The target was a DUF2187 family protein from Bacillaceae.

Target sequence: MQIAKIGQTIKTSLGIKGIVDKVTENAVIIDILANPTDKEFGNDRTVVNHKNYTIIKSKPQFRSVINQRK

Starting minibinder sequence: SEKEALELLKEVKKEAKKAPKATGELVMLVISVMSKRQKVEFLTRVLNAYKKGDYKGALRVVGNFAQFLTEKDLKAILNVIIRAIRRMLKRNQ

All structures and binding outcomes described here were computed, not measured.

The first candidate, M34L, was predicted to bind about as well as the starting design, which remained the reference. Methionine and leucine in this binder loop both only grazed the target's Asn43, suggesting that the position contributed little directly.

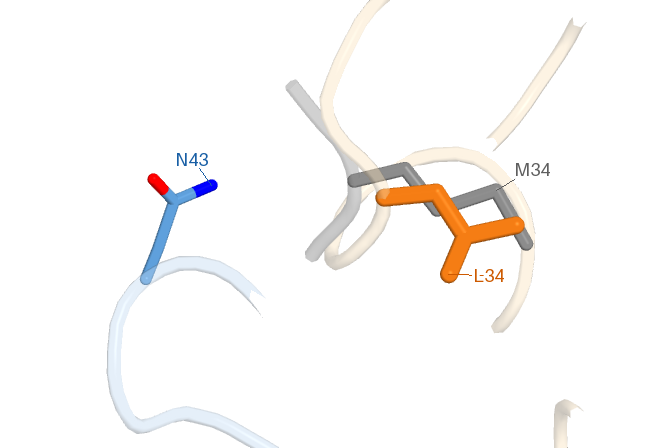
M34L beside target Asn43, with the old side chain in gray, the new one in orange and the target in blue. Here and below, any dashes link polar atoms that lie close in one sampled model; the text goes by what most predictions agree on, which may be fewer bonds.

V30A was predicted to impair binding and was discarded. Val30, in the binder's second helix, had only brushed target Val47, yet the alanine variant could not be placed reliably on the target. So light a contact did not explain the result.

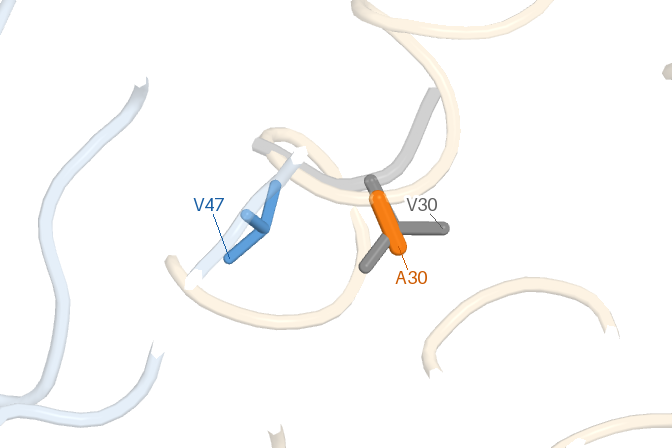
V30A and target Val47.

L29F left predicted binding essentially unchanged and was not kept. Leu29, in the same helix, lay against Lys22, Thr24, Ile29 and Val47 on the target's strands. Phenylalanine retained these contacts and added target Val23 and Val28, while binder Ala22 met target Glu25. Covering more of this surface evidently brought no advantage by itself.

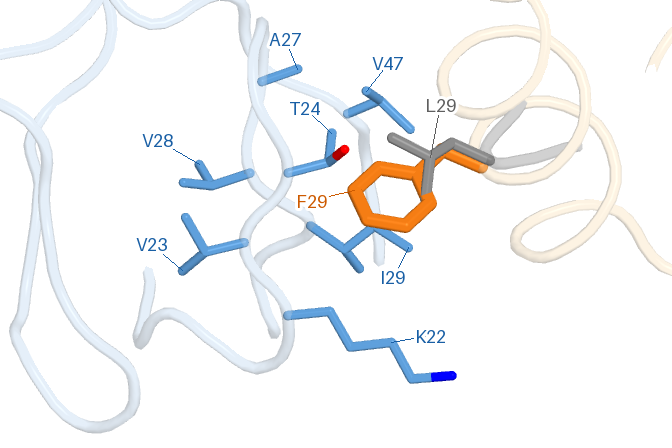
L29F with target residues including Lys22, Thr24, Ile29 and Val47.

F68R was computed to be unfavorable and was rejected. From a binder loop, Phe68 rested on target Thr12, Leu14, Ile16, Phe41, Thr46 and Val48, and its backbone hydrogen-bonded to the backbone of target Asn49 and to target Asn52. Arginine gave no dependable binding mode, probably because this largely nonpolar patch could not compensate for burying a charge.

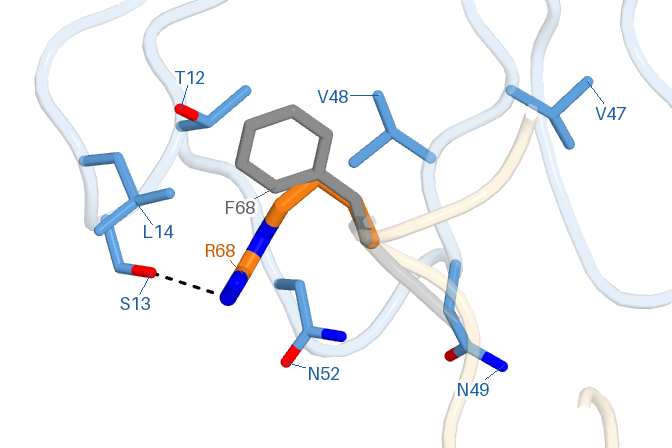
F68R near target Thr12, Leu14, Val48, Asn49 and Asn52.

The L26I candidate was predicted to bind worse and was set aside. Leu26, in the binder's second helix, had made marginal contact with target Ala27, and with isoleucine the binder's placement became uncertain. Branching next to the backbone may have suited the helix less well, but the contacts offered no clear cause.

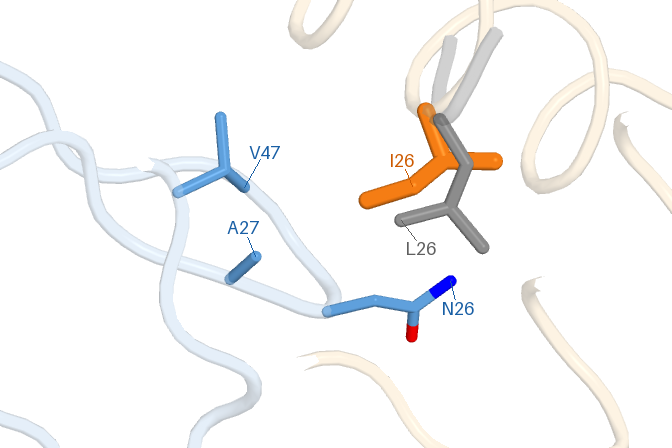
L26I with target Asn26, Ala27 and Val47.

D73A produced a predicted loss and was dropped. Asp73, in the binder's fifth helix, hydrogen-bonded to target Asn49. Alanine's methyl group could not make that bond, and no well-defined complex emerged, suggesting that this polar contact helped to position the binder.

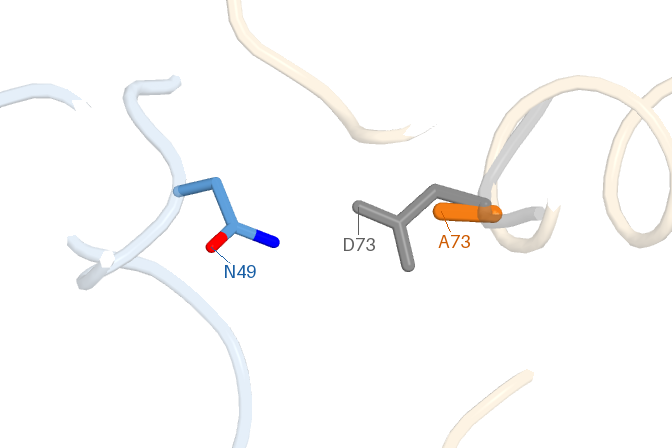
D73A and target Asn49.

D73G was also predicted to impair binding, so Asp73 stayed. Glycine likewise offered no side chain for target Asn49 and left the binding mode unresolved. It may have loosened the helix too, but the missing hydrogen bond was the simplest explanation for both substitutions.

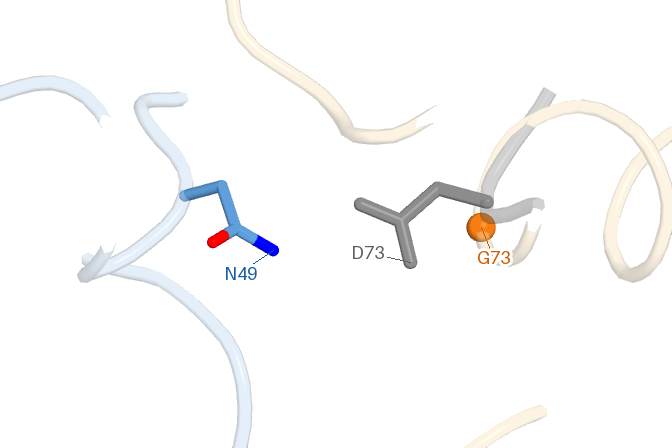
D73G and target Asn49.

With F68M, predicted binding hardly moved, and the reference was retained. Methionine contacted the same target residues as phenylalanine and preserved the backbone hydrogen bonds to target Asn49 and Asn52. The patch therefore appeared to accept a flexible hydrophobic side chain in place of a ring.

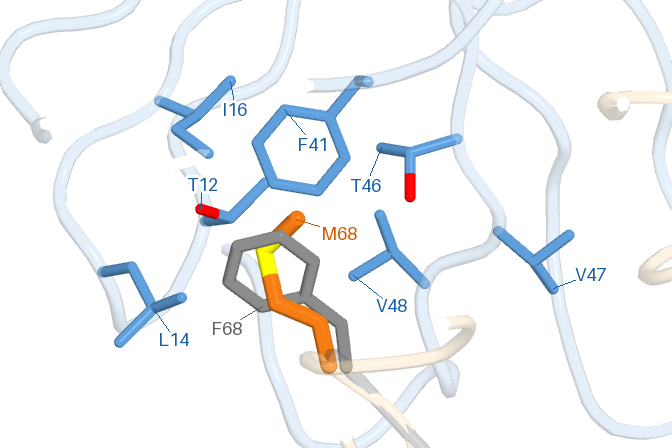
F68M among target Thr12, Leu14, Ile16, Phe41, Thr46, Val47 and Val48.

Q67P was predicted to improve binding and became the reference. Gln67, in the same binder loop, had leaned on Lys39 in a target loop. Proline kept that contact and also reached target Phe41. Its nonpolar ring was a natural partner for an aromatic side chain, and its restricted backbone may have steadied the binder loop.

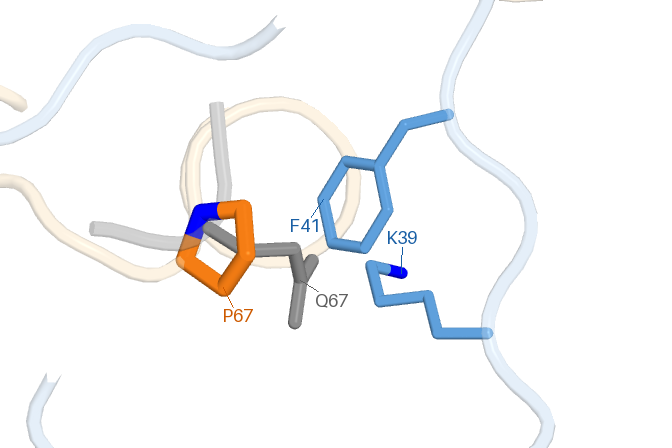
Q67P with target Lys39 and Phe41.

L26E was computed to be unfavorable relative to the new reference and was not adopted. Binder Leu26 now packed against target Asn26, whereas glutamate only skimmed target Asn26 and Ala27. A potentially repulsive approach between binder Glu25 and target Glu25 disappeared without rescuing the candidate. Together with L26I, this suggested that leucine's particular shape mattered here.

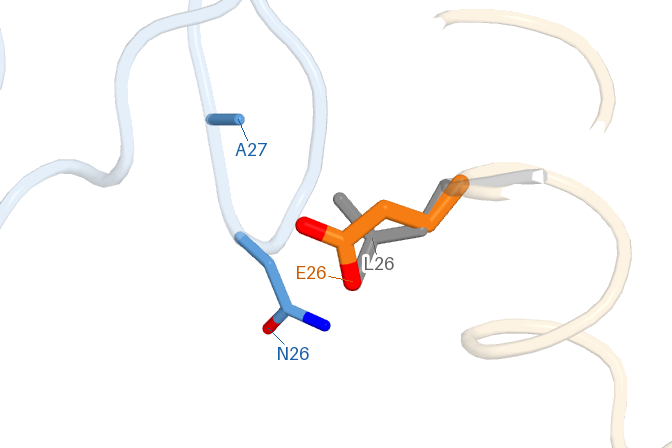
L26E beside target Asn26 and Ala27.

A22V made no appreciable difference to predicted binding and was left out. Ala22, in the binder's second helix, lightly touched Glu25 and Asn26 in a target loop. Valine packed more firmly on that asparagine, and the two Glu25 residues were no longer close, but neither change yielded a net benefit.

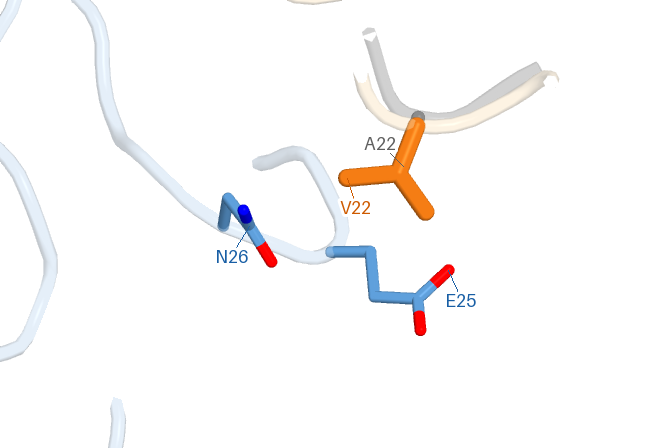
A22V beside target Glu25 and Asn26.

V33E caused a large predicted loss and was rejected. Val33, further along that helix, sat on Ile29, Arg45 and Val47 of the target's strands. With glutamate, no reliable complex was obtained. Although the arginine might have offered a salt bridge, pressing a carboxylate against the two hydrophobic residues probably cost more than any such pairing could return.

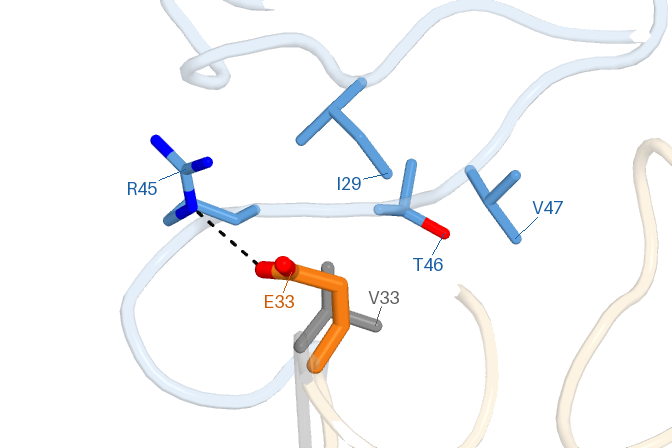
V33E with target Ile29, Arg45, Thr46 and Val47.

The F68L candidate was predicted to bind far better and replaced the reference, carrying Pro67 with it. Leucine kept target Thr12, Leu14 and Val48 and the backbone hydrogen bonds to target Asn49 and Asn52, but gave up target Ile16, Phe41 and Thr46. Binder Pro67 gained contact with target Leu14. Since leucine touched less of the target than phenylalanine or methionine had, the gain may have come from a compact hydrophobic side chain letting the loop settle more snugly.

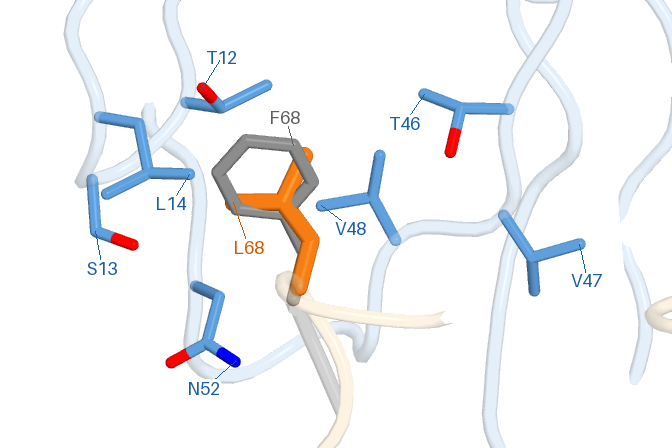
F68L with target residues including Thr12, Leu14, Val48 and Asn52.

L29D brought a predicted gain and was carried forward alongside Pro67 and Leu68. Aspartate lost leucine's packing on target Thr24 but still contacted target Ile29 and Val47, and it formed a salt bridge with target Lys22. Binder Ala22 also came to rest on target Glu25. Given the neutral result with phenylalanine, this site seemed to reward a complementary charge more than added hydrophobic bulk.

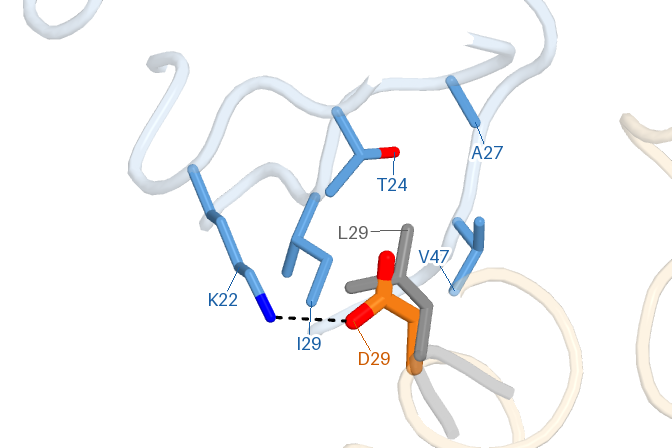
L29D with target Lys22, Thr24, Ala27, Ile29 and Val47.

L69F was predicted to impair binding severely and was discarded. Leu69, in the binder loop, lay against target Val47 and Asn49, and the phenylalanine variant had no trustworthy placement. The larger, rigid ring may have crowded this strand and disturbed the neighboring backbone hydrogen bonds.

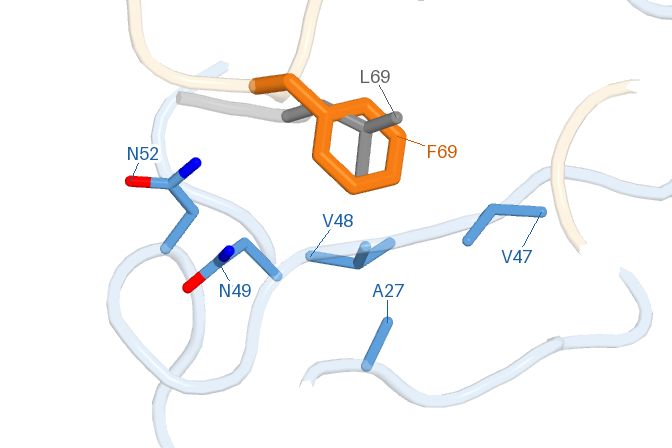
L69F near target Ala27, Val47, Val48, Asn49 and Asn52.

The reversion L68F was predicted to bind worse, and leucine was retained. Phenylalanine recovered target Ile16, Phe41 and Thr46. Elsewhere, binder Glu25 packed on target Thr24, binder Asp29 hydrogen-bonded to that threonine, and binder Asn64 made a backbone hydrogen bond with target Lys39. However, binder Pro67 lost target Leu14, supporting the inference that the loop's fit mattered more than the breadth of contact.

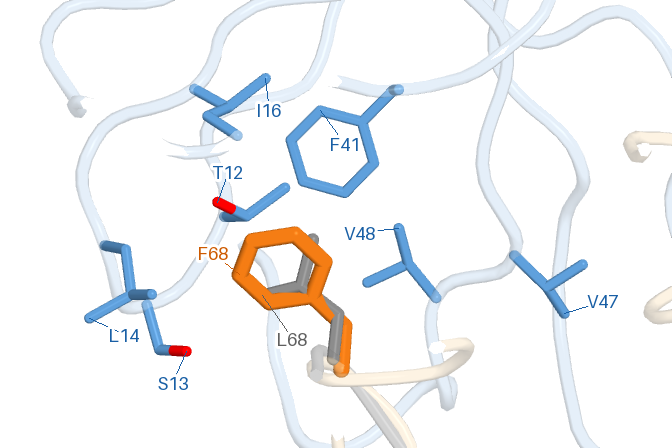
L68F among target residues including Thr12, Leu14, Ile16, Phe41 and Val48.

Q38S was computed to be roughly neutral and was not taken up. Gln38, in the binder's third helix, had just reached target Phe41 and Gly42, while the shorter serine made no consistent contact. Binder Glu25 and Asp29 again engaged target Thr24, without evident benefit. Position 38 appeared peripheral.

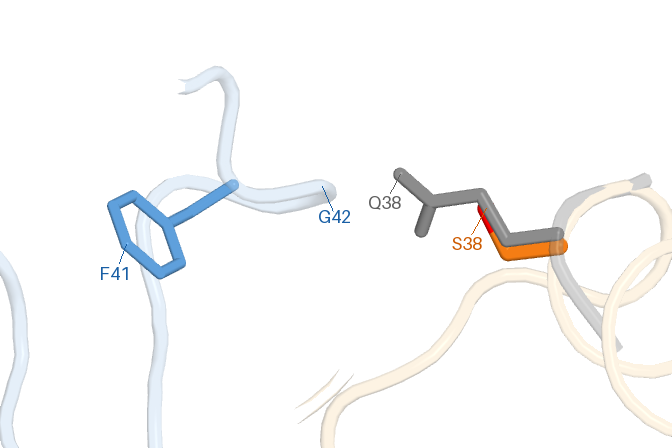
Q38S near target Phe41 and Gly42.

For V33I, predicted binding was comparable to that of the reference, which stood. Isoleucine matched valine's packing on target Ile29, Arg45, Thr46 and Val47, although a backbone hydrogen bond to target Asn43 was lost. Binder Glu25 and Asp29 gained contacts with target Thr24, and binder Glu25 hydrogen-bonded to the backbone of target Glu25. The site thus seemed to tolerate a slightly larger hydrophobic residue, in contrast to glutamate.

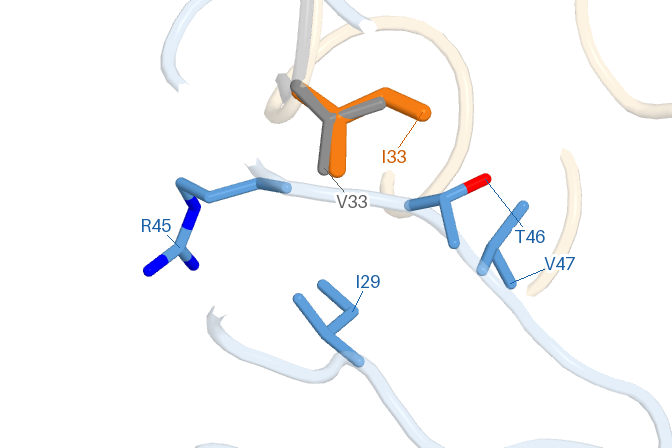
V33I with target Ile29, Arg45, Thr46 and Val47.

L68N was computed to be unfavorable and was not kept. Asparagine preserved the backbone hydrogen bonds and the packing on target Thr12 and Val48, and added a hydrogen bond to that threonine. It lost target Leu14, however, while binder Leu26 and Val33 lost their packing on target Asn26 and Thr46, respectively. Because asparagine resembles leucine in size, the result suggested that position 68 needed hydrophobicity as well as compactness.

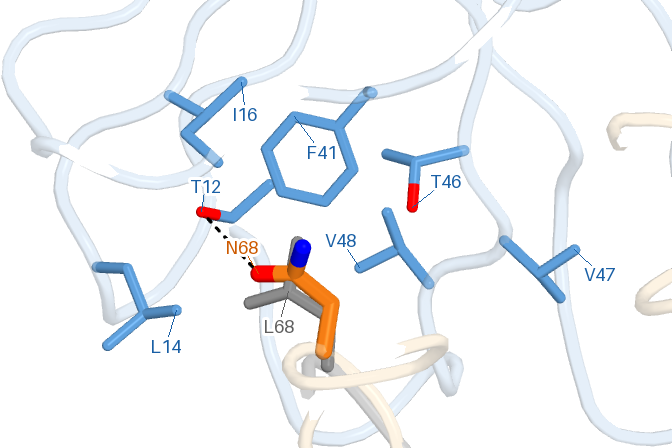
L68N among target residues including Thr12, Leu14 and Val48.

The best design combined L29D, Q67P and F68L. It was predicted to bind far better than the starting design, and its interface was modelled with confidence.

Final sequence: SEKEALELLKEVKKEAKKAPKATGELVMDVISVMSKRQKVEFLTRVLNAYKKGDYKGALRVVGNFAPLLTEKDLKAILNVIIRAIRRMLKRNQ

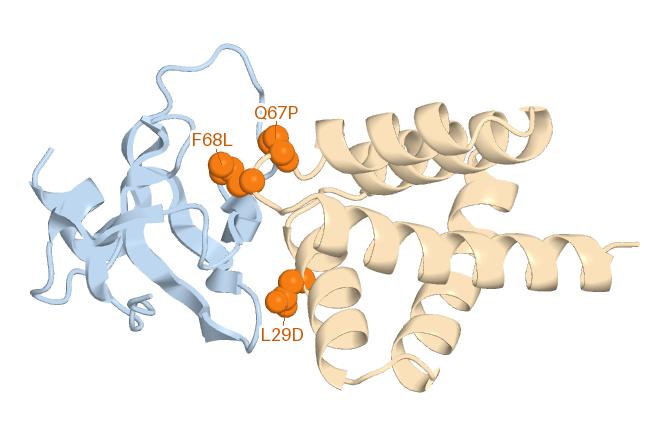
The final complex, with the target in pale blue, the binder in pale orange and the side chains that differ from the start as orange spheres.

Overall, the predictions favored a binder that met the target's strands with both a loop and a helix. In the loop, they favored proline at position 67 against target Leu14, Lys39 and Phe41, and leucine at position 68 against target Thr12, Leu14 and Val48, with its backbone bonded to target Asn49 and Asn52. Binder Leu69 and Thr70 flanked target Asn49, and the hydrogen bond to it from binder Asp73 appeared important. In the second helix, the predictions favored aspartate at position 29 opposite target Lys22, valine or isoleucine at position 33 over target Ile29 and Val47, and retention of Leu26 and Val30. Binder positions 22, 34 and 38 were insensitive to the substitutions tried.

The changes to avoid, according to these predictions, were glutamate at position 33, arginine or asparagine at position 68, phenylalanine at position 69 or in place of Leu68, and removal of the Asp73 side chain. A close fit and a well-placed charge appeared to count for more than touching additional target residues.